# A nanobody against a group II intron maturase domain

The target was a group II intron maturase-specific domain-containing protein from Gammaproteobacteria.

Target sequence: MSFTPAVSKAAQKAMRFKIRKLKIRMRTELNLIQLANWLNPIINGWLNYYGQFCRSELYKVFRQLNKALVRWARRKFKALSRHKTQASKLLQRIAKQHKGLFAHWRAGMTGVFAHWRAGMTGVFAHWRAGMTGVFA

Starting nanobody, numbered sequentially along the chain: QVQLQESGGGLVQAGGSLRLSCAASGSITSNYYMGWYRQAPGKQRELVAHSDSGGSTVYADSVKGRFTISRDNAKNTVYLQMNSLKPEDTAVYYCNALNLSDDYDLADYWGQGTQVTVSS

Predicted structure:
């Protein structure tokens, strides 16, 4: 199924809104595997439905999702609460070492501090080529 | 400290089965996640299956329906039953234990790996 640019933008907005409504940061009673089990069905649904047609919108959505995971870690662990860079580096290291834990990490969406090249449409063929190469 | 001892790898014909075992020594708590990754020559290490102590599991799509992870918490042992093996399953399989209940910087343990070779 093909999507127009307007449908792709609407899909991105809906996915971002869903992430906000999940209030991932607040679920500090969950461990990381429990968090993945809760979120992976949603992430897989988005990857399966939009993965071939809305790739640029998916990159933005999953980057927002990774930032929500960083905020969750900062709330869950007092040692990280005032250390945004340390929390992001922790999640980046876990994503590099455990790519299969979250569905979007397995697909190469592992950066949380990368300055993604926003506006670089259509350049997605090698977005999994090493974390630093993809997100630099 | 946690040490991981893998067993069960080997050579098997396509369509065959193998069962991998990984016993963890030391203190394993409900916060430890145990599972299996694999790495074929020239490829990145990829998830095969992972399990928490409560029985929740994650599988790679390429193995769903053929591989089953199970966990014996009393023995601190995780198993990977591999059925309907294919040549593309050939890889070094690594046991992993991940603990996120402490300092997240250093709570990641890996076995030495066991070779699984599936001949056509």
């Amino acid at each position: 199924m093909s999507f127009t640019p307007a449908v792709s933008k609407a899909a991105q907005k809906a996915m971002r809104f869903k992430i906000r409504k999940l209030k991932i940061r607040m679920r500090t009673e969950l461990n990381l595997i429990q968090l993945a089990n809760w979120l992976n069905p949603i992430i897989n649904g988005w990857l399966n439905y939009y993965g071939q047609f809305c790739r640029s919108e998916l990159y933005k959505v999953f980057r927002q999702l990774n930032k929500a995971l960083v905020r969750w870690a900062r709330r869950k662990f007092k040692a990280l609460s005032r250390h945004k860079t340390q929390a992001s580096k922790l999640l980046q290291r876990i994503a590099k070492q455990h790519k299969g834990l979250f569905a979007h990490w397995r697909a190469g969406m592992t950066g949380v501090f990368a300055h993604w090249r926003a506006g670089m449409t259509g350049v997605f063929a090698h977005w999994r080529a090493g974390m630093t190469g993809v997100f630099a | 400290q946690v040490q991981l001892q893998e067993s069960g790898g080997g050579l098997v014909q396509a369509g065959g089965s193998l069962r991998l075992s990984c016993a963890a020594s030391g203190s394993i708590t409900s916060n430890y996640y145990m599972g299996w990754y694999r790495q074929a020559p020239g490829k990145q290490r990829e998830l095969v299956a992972h399990s928490d102590s409560g029985g929740s599991t994650v599988y790679a799509d390429s193995v769903k329906g053929r591989f089953t992870i199970s966990r014996d918490n009393a023995k601190n042992t995780v198993y990977l039953q591999m059925n309907s093996l294919k040549p593309e399953d050939t890889a070094v399989y690594y046991c992993n234990a991940l603990n996120l209940s402490d300092d997240y910087d250093l709570a990641d343990y890996w076995g030495q790996g066991t070779q699984v070779t599936v001949s056509s």

All structures and binding effects here came from computation, and none was checked by experiment.

## CDR1, CDR2 and the target's Ile33

Let's begin in the nanobody's CDR2, with p.Ser51Ile. This variant ranked worse than the starting design, which remained the template, our running best. Ser51 had only grazed the target's Ile33, and with isoleucine in its place the complex could not be modeled with confidence. A branched, nonpolar side chain may have fitted the loop poorly, but so faint an original contact explained little.

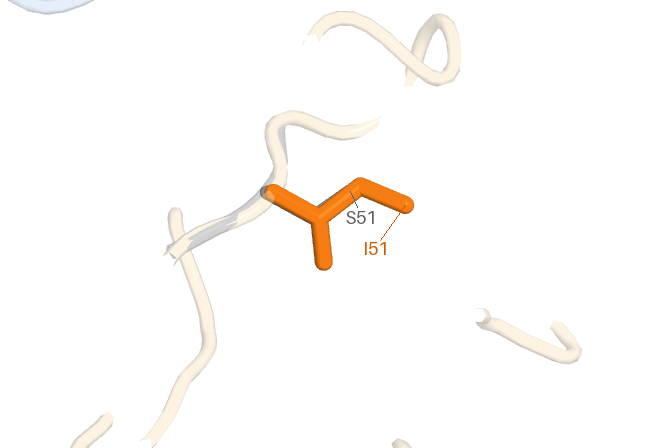
The p.Ser51Ile variant laid onto the earlier pose, with the old side chain gray and the new one orange; target residues, blue in the close-ups, are too distant to be drawn here. Only one of the repeated predictions is pictured each time, with dashes for its possible hydrogen bonds; a bond that most other predictions lack is treated as absent in the text.

Next door in CDR1, p.Tyr33His made predicted binding weaker, and the template stayed. The nanobody's Tyr33 had rested against the target's Asn31 and Ile33 while hydrogen bonding to the backbone of its Leu32. Histidine yielded no dependable pose. It also has a ring and can form hydrogen bonds, but it is shorter, so it probably could not both cover that surface and reach the backbone.

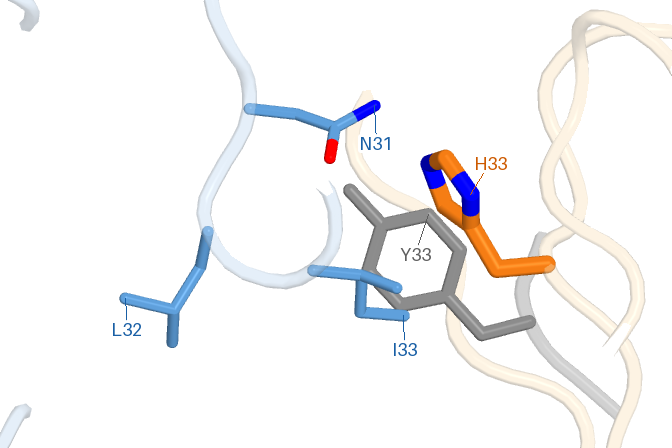
The p.Tyr33His replacement with target residues Asn31, Leu32 and Ile33.

## CDR3 and its neighbors

Now to CDR3. With p.Asn99Arg, computed binding went up greatly, and this variant became the template. Neither asparagine nor arginine held a steady contact with the target, so we have to look around them. The nanobody's framework Leu47 gained contact with target Leu101, and its Tyr104 settled against target Ala79 and hydrogen bonded to Gln86. Meanwhile, framework Gln44 lost its hydrogen bond to target Lys99. Arginine may have acted indirectly, by changing how CDR3 sat.

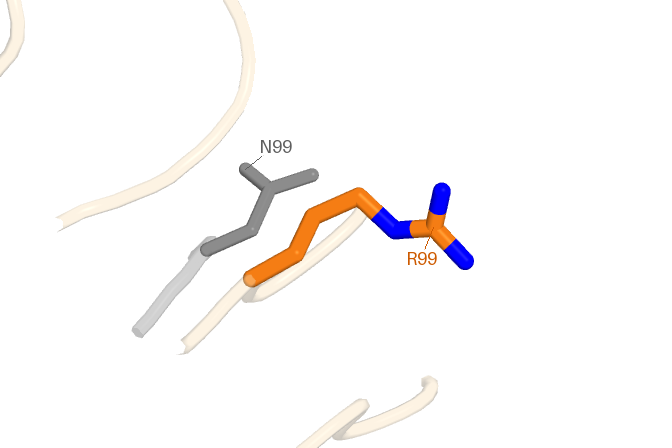
The p.Asn99Arg replacement, with no target residue near enough to be drawn.

Further along the loop came p.Asp102Trp/p.Leu106Lys. Predicted binding was essentially unchanged, and neither replacement was kept. Asp102 had just brushed target Phe77, whereas tryptophan lay against target Ala79. Leu106 had nestled among the target's Leu90, Arg93 and Ile94, whereas lysine found no steady partner.

Other contacts were traded too. The nanobody's Leu98 reached target Ile94 and its Leu100 reached Trp72, while its Tyr104 left Ala79 and Leu80 and met Lys89. Its Asp52 let go of target Ile33. Gains and losses may have canceled, though the pair did not reveal what either replacement did alone.

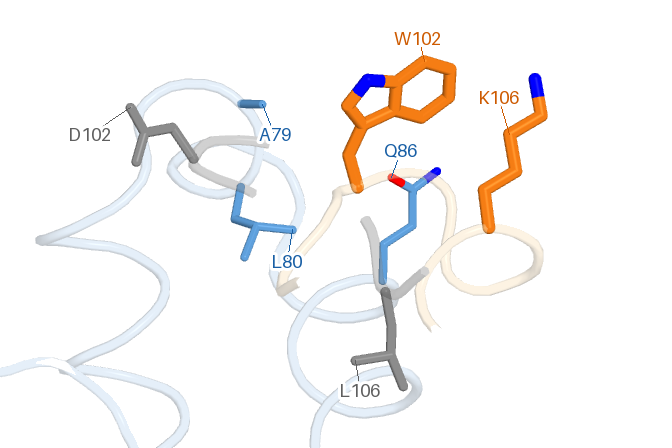
The p.Asp102Trp/p.Leu106Lys variant, with the old binder laid onto the new pose and target residues Ala79, Leu80 and Gln86 drawn.

## CDR1 and CDR2, toward the target's Asn37

The variant p.Asn31Ser/p.Thr57Ala ranked better, and both replacements passed into the template. Position 31, in the nanobody's CDR1, had no lasting target contact before or after. Position 57, in CDR2, hydrogen bonded to target Asn37 through its backbone, so alanine could keep the bond that threonine had made. Both side chains became smaller, but the contacts did not explain the gain, and we cannot credit one over the other.

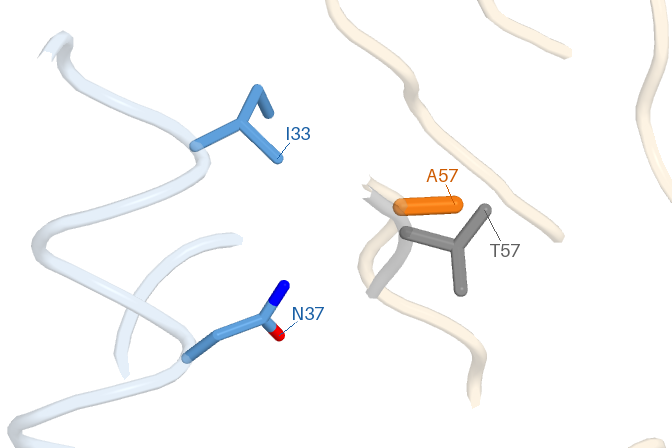
The p.Thr57Ala replacement with target residues Ile33 and Asn37.

## CDR3, around the target's His98 and Ile94

At the base of CDR3, p.Asn96Gln sent computed binding sharply down and was dropped. Asn96 had made only glancing contact with target His98. Glutamine offers the same amide on a chain one carbon longer, yet no reliable pose emerged. Perhaps this position had little spare room, or the asparagine helped support the loop.

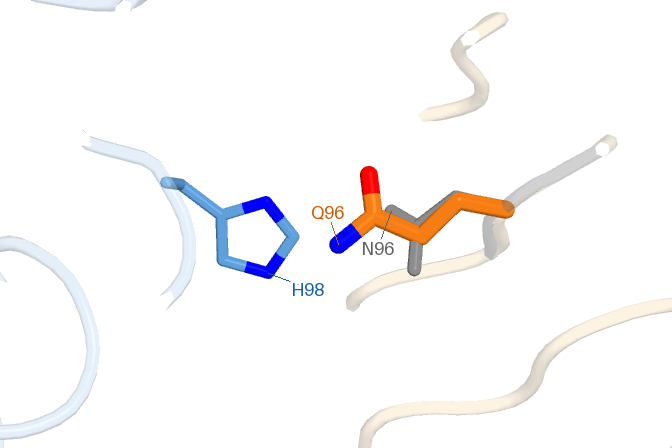
The p.Asn96Gln variant laid onto the earlier pose, with target His98.

Toward the other end of the loop, p.Leu106Asp also left predicted binding greatly reduced, so leucine stayed. In place of leucine's contacts with target Leu90, Arg93 and Ile94, aspartate formed a salt bridge with target Arg25, in a different pose altogether. A new salt bridge, then, did not guarantee a better design. Remember that lysine had been tolerated here alongside Trp102. Losing leucine may therefore have been only part of the cost, with aspartate's short, negatively charged side chain adding to it.

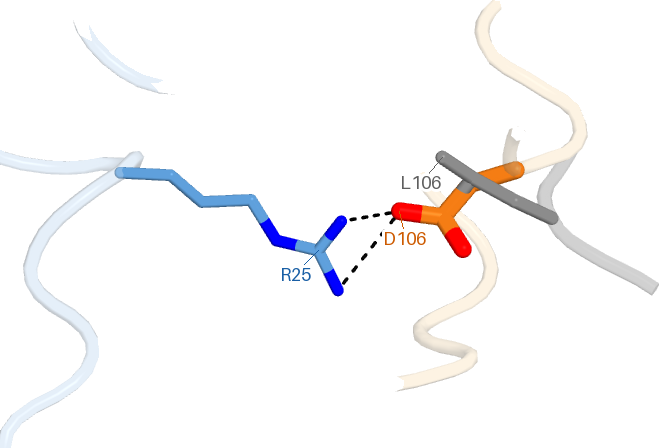
The p.Leu106Asp replacement and target Arg25, with the old binder laid onto the new pose.

Then came p.Leu98Phe, also in CDR3. Predicted binding was stronger, and this became the new template. Leucine had leaned on the target's His98; phenylalanine kept that contact and extended to the target's Leu32 and Leu101. A broad, nonpolar ring plausibly suited the space between a histidine and those leucines. Elsewhere, the nanobody's Tyr104 gained both close contact and a hydrogen bond with target His83, while its Leu106 slipped away from target Leu90.

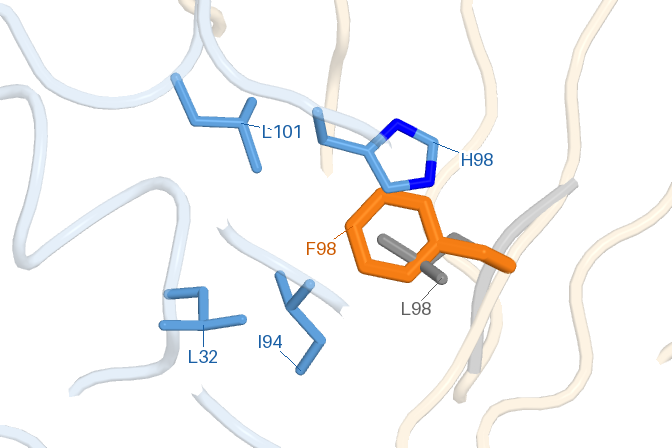
The p.Leu98Phe replacement with target residues Leu32, Ile94, His98 and Leu101.

## Across CDR2 and CDR3

Combining the two loops, p.Ser51Tyr/p.Tyr104Leu ranked far worse and was set aside. Tyrosine at 51 made no steady contact, where serine had skimmed target Ile33. Tyr104 had lain against the target's Leu80, His83 and Gln86, hydrogen bonding to His83 and, through its own backbone, to Arg93. Leucine retained only Leu80, and the nanobody's Leu47 and Phe98 both lost target Leu101.

Removing a ring and hydroxyl from that partly polar patch could well have been costly. But position 51 had already fared poorly with isoleucine, so either replacement might have contributed.

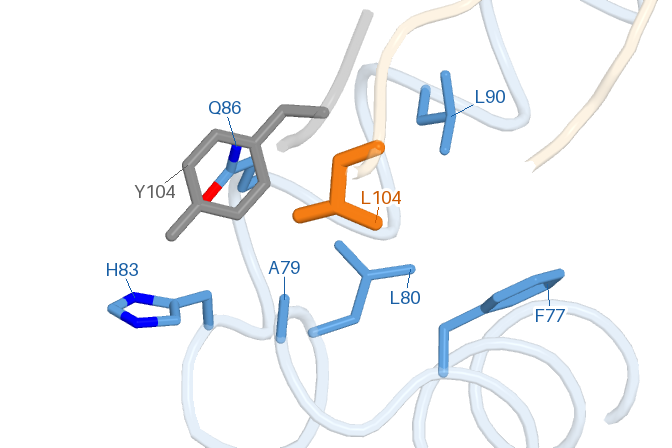
The p.Tyr104Leu replacement with target residues Phe77, Ala79, Leu80, His83, Gln86 and Leu90.

With p.Val58Arg/p.Asn96Tyr, predicted binding was much weaker, and the template held. Val58, in CDR2, had made a nonpolar contact with target Ile33, and Asn96 had lain at the fringe of target His98. The variant could not be placed reliably on the target. Arginine brought length and charge to a hydrophobic contact, and tyrosine added bulk where even glutamine had been unfavorable. Both were reasonable suspects.

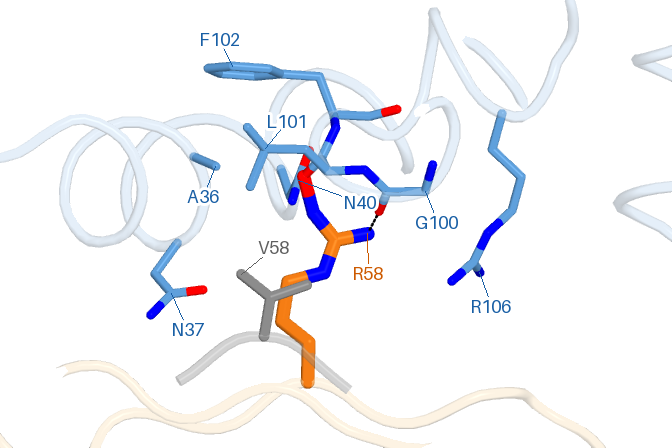
The p.Val58Arg replacement with target residues Ala36, Asn37, Asn40, Gly100, Leu101, Phe102 and Arg106.

## Around the target's Asn31 and Leu32

Staying in CDR2, p.Asp52Trp ranked far below the template and was not retained. Aspartate had hydrogen bonded to target Asn31 and sat against both it and Ile33. Tryptophan kept only Ile33, and the pose shifted. The nanobody's Tyr33 lost target Asn31 and Leu32, including the backbone hydrogen bond.

There were new contacts: the nanobody's Tyr33 met target Leu101, its His50 met Gly100, and its Phe98 met Ile94. They evidently did not compensate. The large ring probably displaced an arrangement that a small polar group had supported.

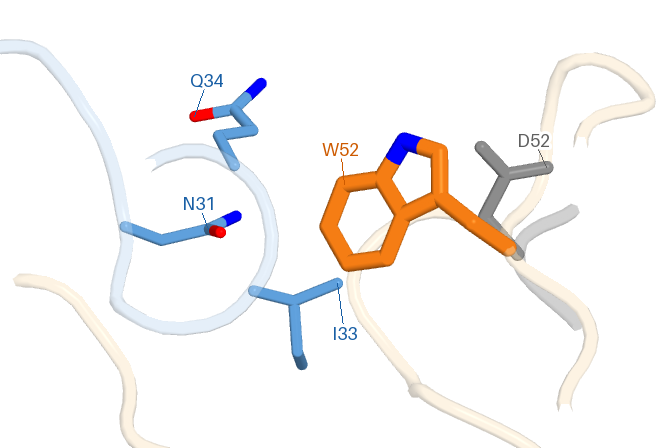
The p.Asp52Trp replacement with target residues Asn31, Ile33 and Gln34, the old binder laid onto the new pose.

In CDR1, computed binding went down steeply with p.Tyr33Arg, so tyrosine remained. Arginine touched target Ile33 and Leu101 but gave up tyrosine's hold on Asn31 and Leu32. The nanobody moved, and its framework Tyr37 lost its seat against target His98, while Leu47 lost Gly100 and Leu101. In exchange, its Phe98 reached target Ile94, its Leu100 reached Leu32, and its Asp102 formed a salt bridge with Lys76. Together with the histidine variant, this suggested that neither a ring alone nor length alone could stand in for tyrosine.

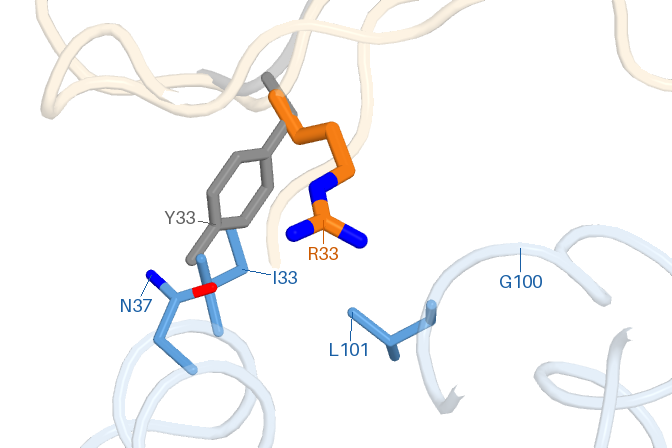
The p.Tyr33Arg replacement with target residues Ile33, Asn37, Gly100 and Leu101, the old binder laid onto the new pose.

## CDR3 beside the target's Phe77 and Ala79

The variant p.Asp102Asn ranked about level with the template and did not replace it. Aspartate had lightly touched target Ala79, and asparagine lightly touched Ala79 and Phe77. Nearby, the nanobody's Leu100 lost contact with target Leu90. Removing the charge while keeping the size mattered little, as we might expect at the edge of an interface.

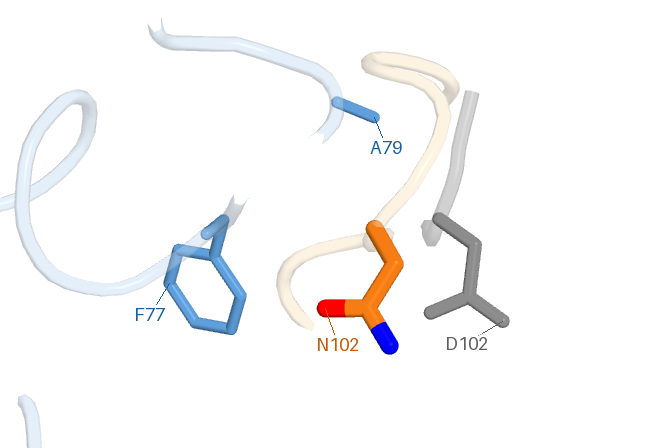
The p.Asp102Asn replacement with target residues Phe77 and Ala79.

## The contacts made by Val58, Phe98 and Tyr104

Predicted binding was greatly reduced by p.Val58Gln/p.Phe98Leu, and the template was kept. Val58 had met target Ile33, and Phe98 had spanned target Leu32, His98 and Leu101, but this variant gave no trustworthy pose. Notice that restoring leucine recreated an earlier template, apart from Gln58. That template had settled on the target, which pointed to the polar glutamine as the likely reason the pose was lost.

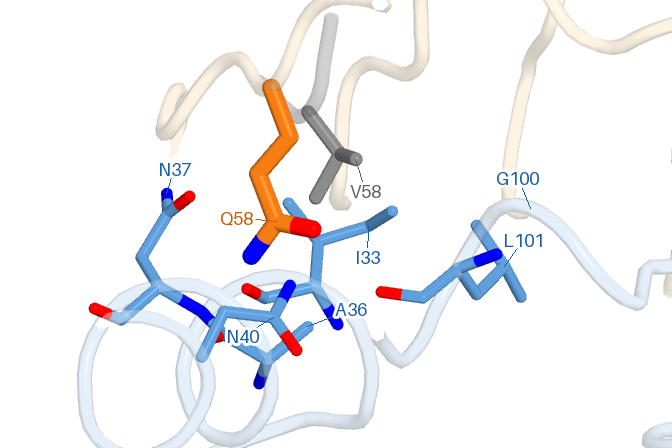
The p.Val58Gln replacement in the variant laid onto the earlier pose, with target residues Ile33, Ala36, Asn37, Asn40, Gly100 and Leu101.

Within CDR3, p.Phe98Val/p.Tyr104Phe ranked far worse and was discarded. Its position on the target was too uncertain to read contacts from. Valine presumably lacked the reach to span target Leu32, His98 and Leu101. Phenylalanine at 104 retained a ring that might lie against target Leu80, His83 and Gln86, but had no hydroxyl to bond with His83. The two effects could not be separated.

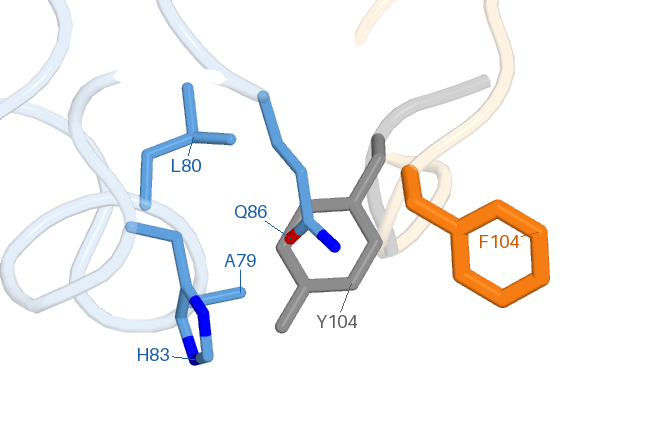
The p.Tyr104Phe replacement in the variant laid onto the earlier pose, with target residues Ala79, Leu80, His83 and Gln86.

## What this target wants

The best design carried p.Asn31Ser/p.Thr57Ala/p.Leu98Phe/p.Asn99Arg. It ranked far better than the start, and its interface was predicted with confidence.

Its sequence: QVQLQESGGGLVQAGGSLRLSCAASGSITSSYYMGWYRQAPGKQRELVAHSDSGGSAVYADSVKGRFTISRDNAKNTVYLQMNSLKPEDTAVYYCNAFRLSDDYDLADYWGQGTQVTVSS

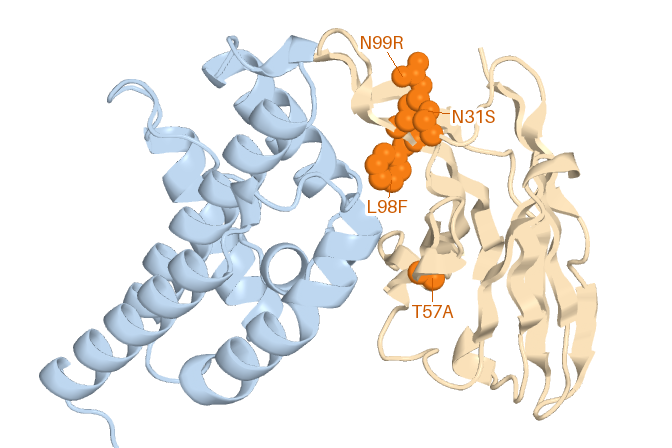
The whole final complex, with the target pale blue, the nanobody pale orange and the side chains that differ from the start as orange spheres.

So what did the predictions favor? Around the target's Asn31, Leu32 and Ile33, they favored tyrosine at nanobody position 33, a small hydrogen-bonding aspartate at 52 and a compact, nonpolar valine at 58. At 98 they preferred phenylalanine, which linked target Leu32, His98 and Leu101. The nanobody's Leu100 and Leu106 covered the surface around target Ile94, while Tyr104 supplied a ring and hydroxyl beside target His83, although it was never replaced alone.

Supporting contacts went untested: the nanobody's Tyr37, Asp108 and Trp110 gathered around target His98, its Leu47 lay against target Gly100 and Leu101, and its Asp61 formed a salt bridge with target Arg106. Away from direct side-chain contact, the predictions favored Arg99 and the pairing of Ser31 with Ala57, while position 102 tolerated change.

They argued against larger side chains at nanobody positions 51, 52 and 96, long polar ones at 58, aspartate at 106, and histidine or arginine at 33. Above all, they favored keeping the pose, since new contacts gained by shifting it never made up for those lost.